A nanobody against the sigma-70 RNA polymerase subunit of Haloferax

The surface this nanobody covers is formed mainly by a helix near the start of the target chain, together with a second helical segment and nearby loops. It mixes hydrophobic side chains with charged ones. The target is RNA polymerase subunit sigma-70 from Haloferax, and the sequence may represent just one domain. Every structure and outcome here is a prediction, and none comes from a binding experiment.

Target sequence: MDSNIITEVYALPERLGLPYAFTRIDAVYIWTLGGYQVARNPDDYPIFVAVLESDVSSWQSFFEEYHIPSAFERQPETEVEGPLQVVLEPRPNLSTTTVEGHPVITLQETLEYARENSCHFGSAIPVLQEQYDATEE

Starting nanobody: QVQLQESGGGLVQAGGSLRLSCKASGIIVSDVLTTWYRQAPGKERELVALIFSNGYTSTVDSVKGRFTISRDNVQNTVYLEMNNLKPEDTAVYYCNAFNALTKEDYWGQGTQVTVSS

Folding the sequences together gives this model.
């Protein structure tokens, strides 16, 4: 996957002007400053965005306008045209921070996700834990 | 200073073809996301096709198979090839260039496409 297209897609949500946060795999990627790219490949690249429940239809329309498939669960590669899809995670509220200019879920939530998926993120956990310990001082 | 100049619009009979051009100056078309939009009288502006900086393209279903977006990096120009034109394709066509690093976008002036039955 060309890193320029990932950068461009990561910048798109800001254009809508509604609250959002990158989550799951993207949160690990962002918090590790691009260091841990797992569980996706150039031909099947889901992007995970947490949004407010009240804004779901606006987000669906936004990504449809950009012709980027979106759903509430990662779809099989055979159901998605092209390499990209957006997985929307509706939430009643958002707790976010900003890392390298990207709204992202908290480091604590990212650590919890990585631990729950340690088969994929085992090597990322020490890096995330070290960051968490540094901010606890 | 960034400028986008659209050209290639005009009057064409249904079933005909046109090629729109969006010539850029002040930016490099391979560094930006370029999008063609159109706006018919009394309607909302709608996205038609886009090309990412890496060359990946996408088109909306209503024009899929009829319209093709492409880019010439030497001429610093993005094209919209429109084939099998229909009266419902009548609109002002705009190009937009979006730089994801600076979050800035730029618009052309628009070019009129009119498809007669």
């Amino acid at each position: 996957m060309d890193s320029n297209i990932i950068t461009e897609v990561y910048a798109l949500p800001e254009r809508l002007g509604l609250p959002y946060a990158f989550t799951r795999i993207d949160a690990v990627y962002i918090w590790t400053l691009g260091g841990y790219q797992v569980a996706r490949n150039p031909d099947d690249y889901p992007i995970f965005v947490a949004v407010l429940e009240s804004d779901v239809s606006s987000w669906q329309s936004f990504f449809e306008e950009y012709h980027i498939p979106s759903a509430f669960e990662r779809q099989p590669e055979t159901e998605v045209e092209g390499p990209l899809q957006v997985v929307l995670e509706p939430r009643p509220n958002l707790s976010t921070t900003t890392v390298e200019g990207h709204p992202v879920i908290t480091l604590q939530e990212t650590l919890e996700y990585a631990r729950e998926n340690s088969c994929h993120f085992g090597s990322a956990i020490p890096v995330l834990q070290e960051q968490y310990d540094a901010t606890e001082e | 200073q960034v400028q986008l100049q659209e050209s290639g619009g005009g009057l064409v009979q249904a079933g005909g073809s046109l090629r729109l051009s969006c010539k850029a100056s002040g930016i490099i078309v391979s560094d930006v996301l370029t999008t063609w939009y159109r706006q018919a009288p009394g309607k909302e502006r709608e996205l038609v096709a886009l090309i990412f900086s890496n060359g990946y393209t996408s088109t909306v279903d209503s024009v899929k198979g009829r319209f093709t977006i492409s880019r010439d990096n030497v001429q610093n120009t993005v094209y919209l090839e429109m084939n099998n034109l229909k009266p419902e394709d009548t609109a002002v066509y705009y190009c937009n260039a979006f730089n994801a690093l600076t979050k800035e976008d730029y618009w052309g002036q628009g070019t009129q496409v009119t498809v007669s039955s």

Residues are numbered sequentially along each chain, without an antibody numbering scheme. Each round makes a replacement in the binder and compares the result with the best design so far.

Round 1 tries F98I in CDR3, where the phenylalanine rests against A11 and R15 of the target's first helix. Predicted affinity falls. The calculation cannot place the variant reliably on the target, so there are no new contacts to inspect. Plausibly the shorter, branched isoleucine covers the helix less well than a flat ring.

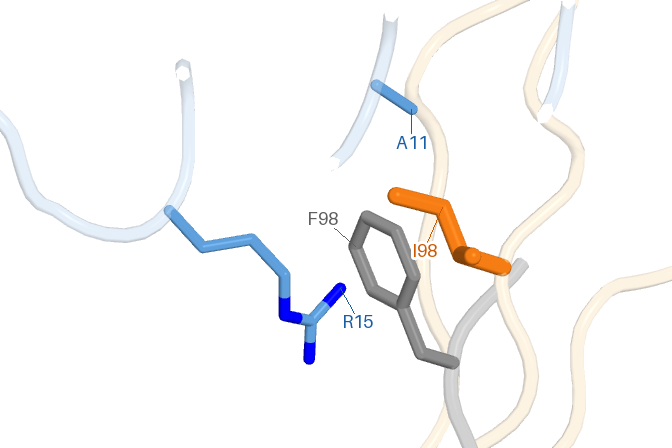
F98I is shown near target A11 and R15, with the old side chain gray, the new one orange and target residues blue. Only one of the repeated predictions is pictured each time, with dashes for its possible hydrogen bonds; the description keeps to bonds found in a majority of the models.

Round 2 makes L33P in CDR1, at a residue whose backbone forms a hydrogen bond with target E8. The replacement is disfavored by the calculation, and no dependable complex emerges. Proline lacks an amide hydrogen and restricts the backbone, either of which could upset that bond.

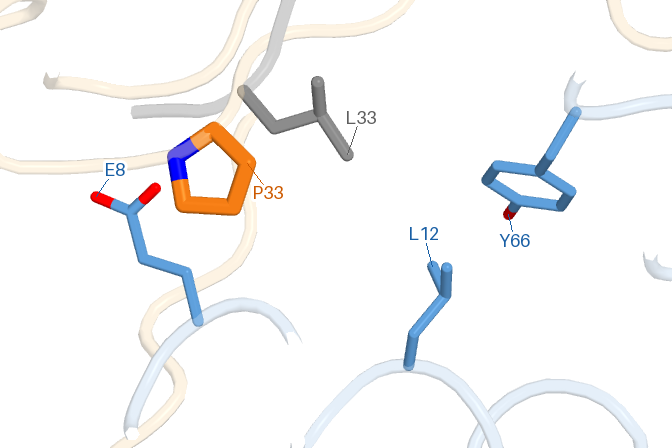
L33P is shown with target E8, L12 and Y66.

Round 3 moves to CDR2 with F52R. The phenylalanine lies against target I5, E8 and V9. The result is a predicted loss, with the binding geometry left uncertain. Although arginine might pair with E8, the neighbors are largely hydrophobic, and burying a charge among them is probably costly.

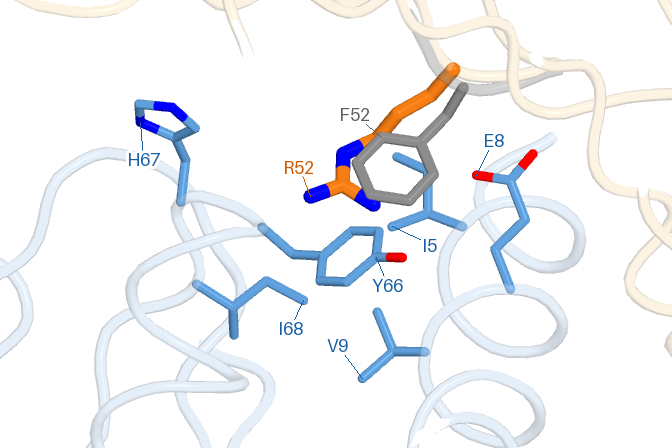
F52R is shown with target I5, E8, V9, Y66, H67 and I68.

Round 4 tries F52A, trading the same ring on target I5, E8 and V9 for a methyl group. This is expected to reduce affinity, and again the binder has no reliable placement. Alanine brings no charge, which suggests that losing the ring's packing is harmful in itself.

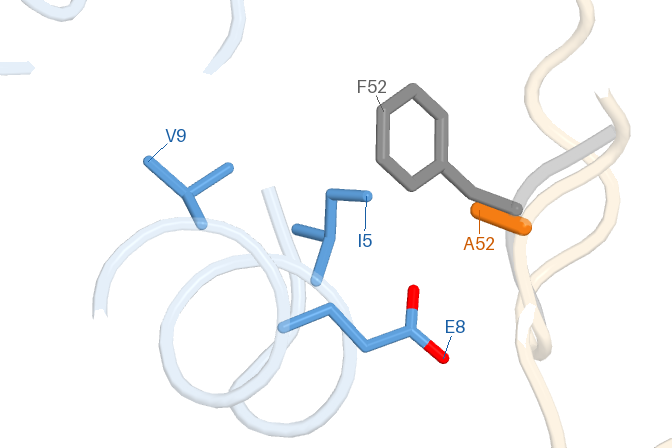
F52A is shown with target I5, E8 and V9.

In round 5, D105Y replaces the CDR3 aspartate that forms a salt bridge with target R15. Predicted affinity drops. The modelled complex is too uncertain to read, but a neutral tyrosine cannot supply the charge pairing, and that is the likely cost.

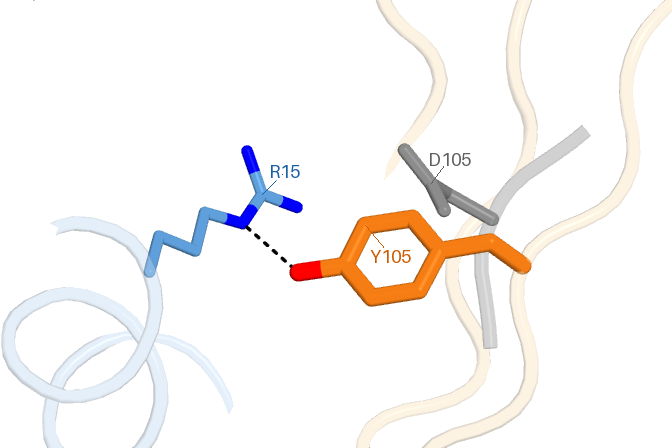
D105Y is shown beside target R15.

Round 6 tests L33R, at the position whose backbone bonds to target E8. The calculation disfavors it and settles on no clear binding mode. Arginine keeps the amide hydrogen that proline lacks, so that hydrogen alone cannot explain both results. Leucine's shape may help to seat the loop.

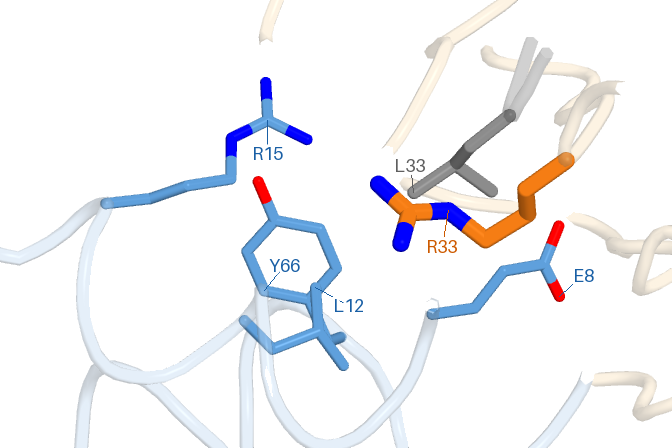
L33R is shown with target E8, L12, R15 and Y66.

Round 7, still working from the starting sequence, makes Y56W in CDR2. The tyrosine touches target I5 and the loop residue P83. Predicted affinity rises sharply. Tryptophan keeps those partners and also reaches target P42 and Y45, while binder L101 comes to rest on target T7. The larger ring system seems to span a hydrophobic patch that tyrosine only partly covers. Y56W is carried forward.

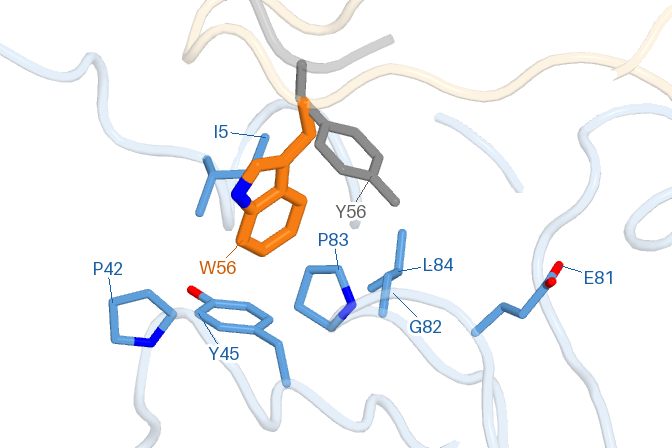
Y56W is shown with target I5, P42, Y45, E81, G82, P83 and L84.

Round 8 tries F52W. In the best design so far, the phenylalanine contacts target I5, E8 and L12. Predicted affinity is essentially unchanged. Tryptophan adds target V9, I68 and L84, and binder K103 gains a salt bridge to target E14, but binder L101 leaves target T7. These changes may offset one another, and F52 stays.

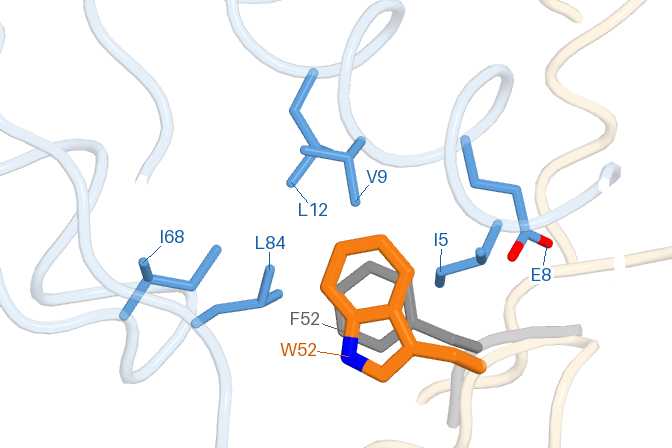
F52W is shown with target I5, E8, V9, L12, I68 and L84.

Round 9 makes K103R in CDR3, where the lysine only grazes the target's E14 and G101. The calculation has no real preference. Arginine forms a salt bridge with E14 and a hydrogen bond to the backbone of target G101. Such polar bonds may do little more than repay the cost of displacing water, and the lysine is kept.

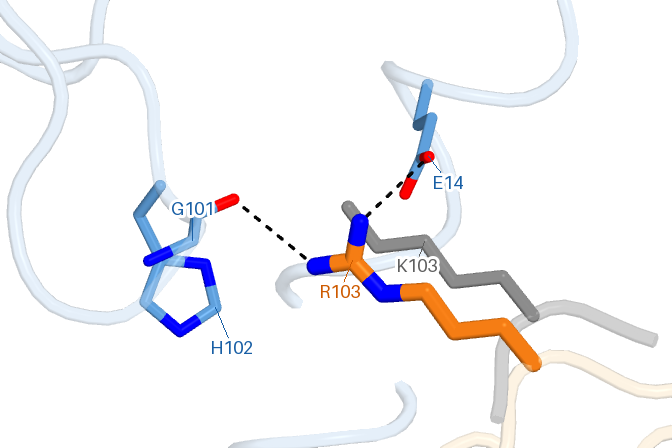
K103R is shown with target E14, G101 and H102.

In round 10, T59H alters a CDR2 threonine that makes only glancing contact with target H67. Predicted affinity holds about level. Histidine is just as loosely engaged with H67, so it apparently adds nothing, and it is not adopted.

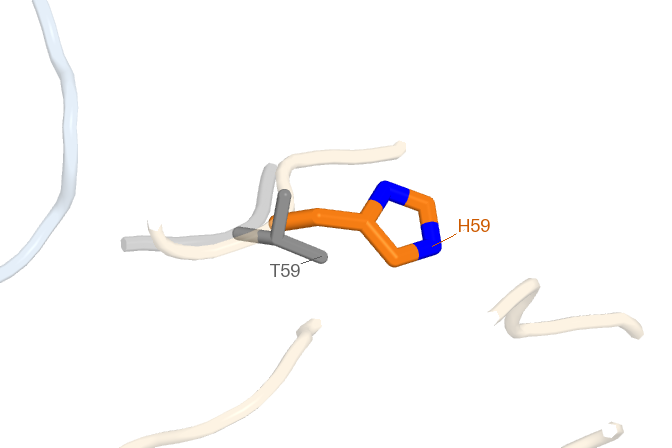
T59H is shown with no target residue near enough to be drawn.

Round 11 tests S53R in CDR2. The serine makes hydrogen bonds to target E8 through both its backbone and its hydroxyl. A large predicted loss follows, with no trustworthy model of the complex. Arginine's charge complements glutamate, but its long side chain probably cannot fit where serine bonds at close range.

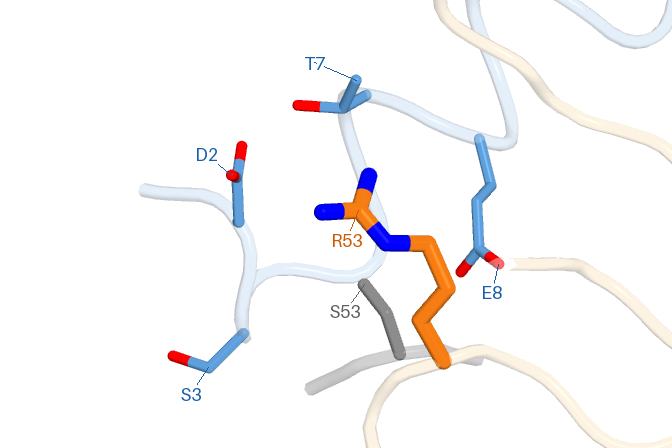
S53R is shown with target D2, S3, T7 and E8.

Round 12 makes A100R in CDR3, where the alanine sits against target T7 and E8. Predicted affinity falls steeply, and the binder's position becomes uncertain. A methyl group this close to the helix likely leaves no room for arginine.

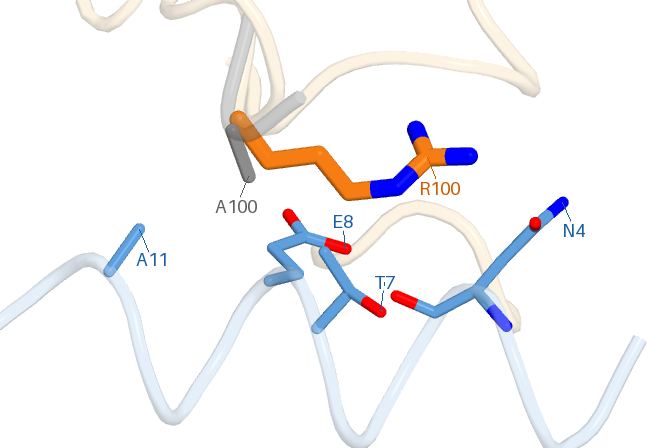
A100R is shown with target N4, T7, E8 and A11.

Round 13 tries W56F, replacing the tryptophan that covers target I5, P42, Y45 and P83. The change is expected to reduce affinity. Phenylalanine holds on to I5 alone, and a new contact between binder D31 and target M1 does not compensate. Taken with the tyrosine result, this suggests that the site rewards the reach of tryptophan's fused rings.

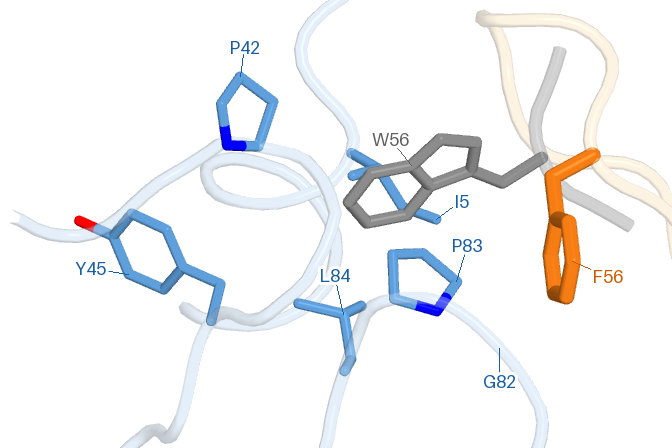
W56F is shown with target I5, P42, Y45, G82, P83 and L84.

In round 14, K103N replaces the lysine that brushes the target's E14 and G101. The outcome is a predicted loss. Asparagine makes no lasting contact with the target, and binder F98 loses its packing against target R15. Since lysine and arginine fare alike, a long, positive side chain appears useful here even when its direct contact is light.

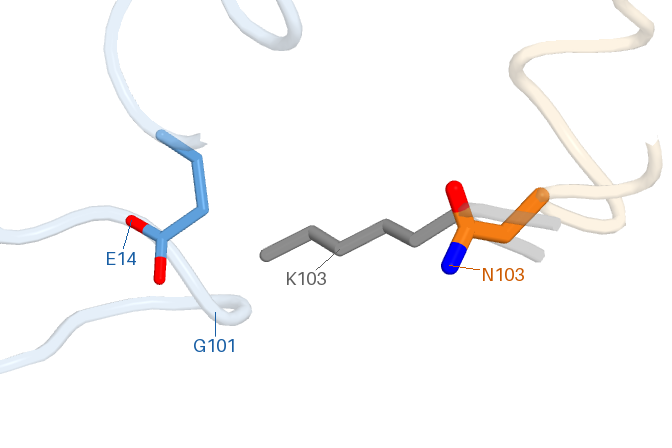
K103N is shown with target E14 and G101.

Round 15 makes F52N, at the ring that lies on target I5, E8 and L12. It is strongly disfavored by the calculation, which finds no convincing arrangement of the two proteins. As with alanine and arginine, the probable cause is the loss of a broad hydrophobic face against the helix.

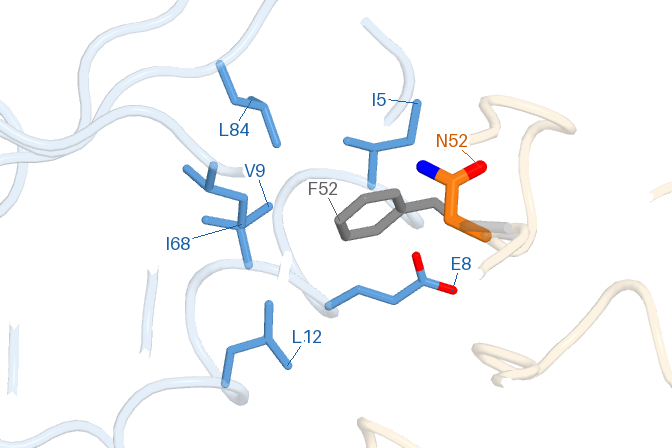
F52N is shown with target I5, E8, V9, L12, I68 and L84.

Round 16 tests F98W, at the CDR3 ring that meets target A11 and R15. Predicted affinity rises. Tryptophan retains both and extends to target L12. Elsewhere, binder K103 forms a salt bridge with target E14, and framework residue L47 parts from target E65. Broader coverage of the helix is a likely reason, consistent with the predicted loss for isoleucine. The best design so far now carries Y56W/F98W.

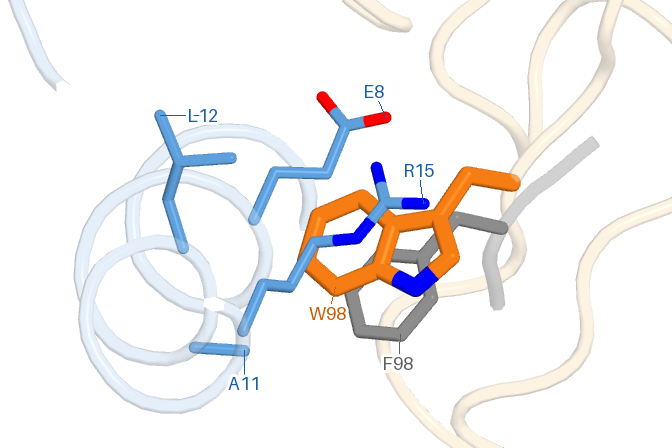
F98W is shown with target E8, A11, L12 and R15.

Round 17 tries F52W on this new background, where the phenylalanine touches target I5, E8 and L84. This time there is a predicted gain, and the replacement is kept. Tryptophan adds target I68, although binder S58 loses a hydrogen bond to the backbone of target H67. The same replacement was neutral in round 8, and the backgrounds differ only by F98W. W98 may shift the binder so that a larger ring fits better at 52, though the contacts do not establish this.

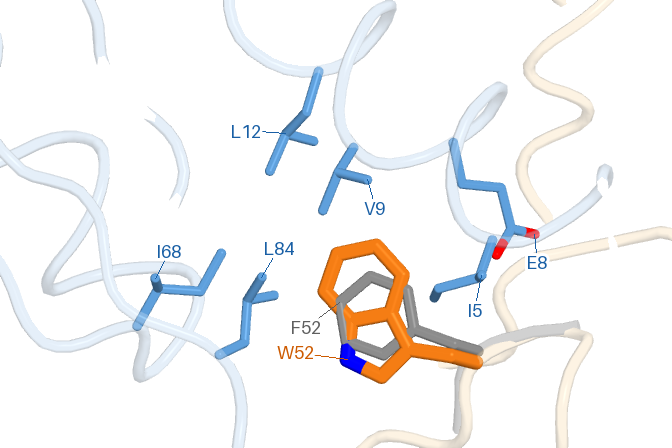
F52W is shown among target I5, E8, V9, L12, I68 and L84.

Round 18 makes T59S, removing a methyl group from the threonine that skims target H67. Predicted affinity falls, so threonine stays. Serine gains a backbone hydrogen bond to H67, and binder L47 returns to target E65. However, binder W52 loses target L84, and binder W56 loses target P42 and Y45. Threonine, and perhaps the histidine tolerated earlier, may have enough bulk to hold CDR2 where its rings pack well.

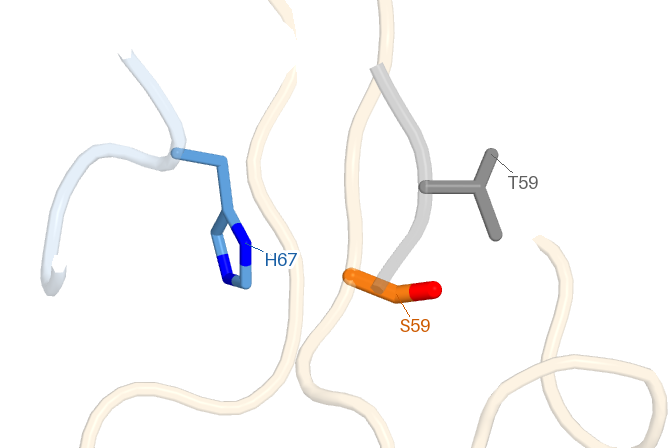
T59S is shown beside target H67.

The best design overall is the one from round 17, Y56W/F98W/F52W. Its predicted affinity is far higher than that of the starting nanobody, and confidence in its modelled interface is moderate.

Final sequence: QVQLQESGGGLVQAGGSLRLSCKASGIIVSDVLTTWYRQAPGKERELVALIWSNGWTSTVDSVKGRFTISRDNVQNTVYLEMNNLKPEDTAVYYCNAWNALTKEDYWGQGTQVTVSS

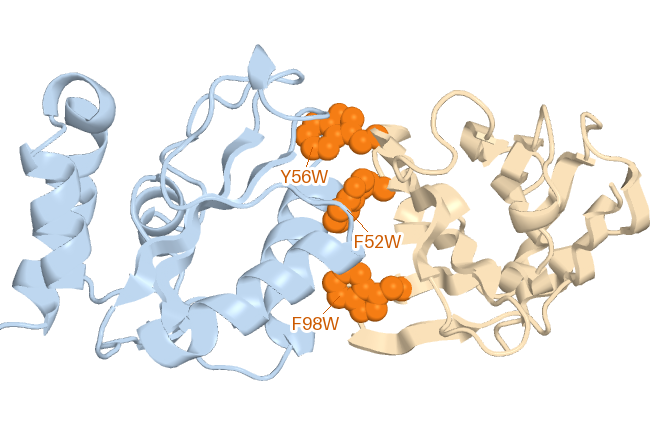
The whole final complex is shown with the target pale blue, the binder pale orange and the side chains that differ from the start as orange spheres.

Against this target, the predictions favor large aromatic side chains at binder positions 52, 56 and 98. Tryptophan at 56 gives the largest predicted gain, and in the final model it covers target I5, P42, Y45, P83 and L84. Tryptophan at 98 lies along target A11, L12 and R15. Position 52 faces target I5, E8, I68 and L84 and accepts phenylalanine or tryptophan, with tryptophan preferred once W98 is present.

Around these rings, the predictions favor keeping binder L33 and S53 for their hydrogen bonds to target E8, and a small alanine at 100 against the helix. They also favor aspartate at 105 opposite target R15, and lysine or arginine at 103 opposite target E14. They disfavor arginine at 33, 52, 53 and 100, despite the nearby negative charge of target E8. They likewise disfavor proline at 33, serine at 59, the neutral replacements tried at 103 and 105, and shrinking or removing the rings at 52, 56 and 98.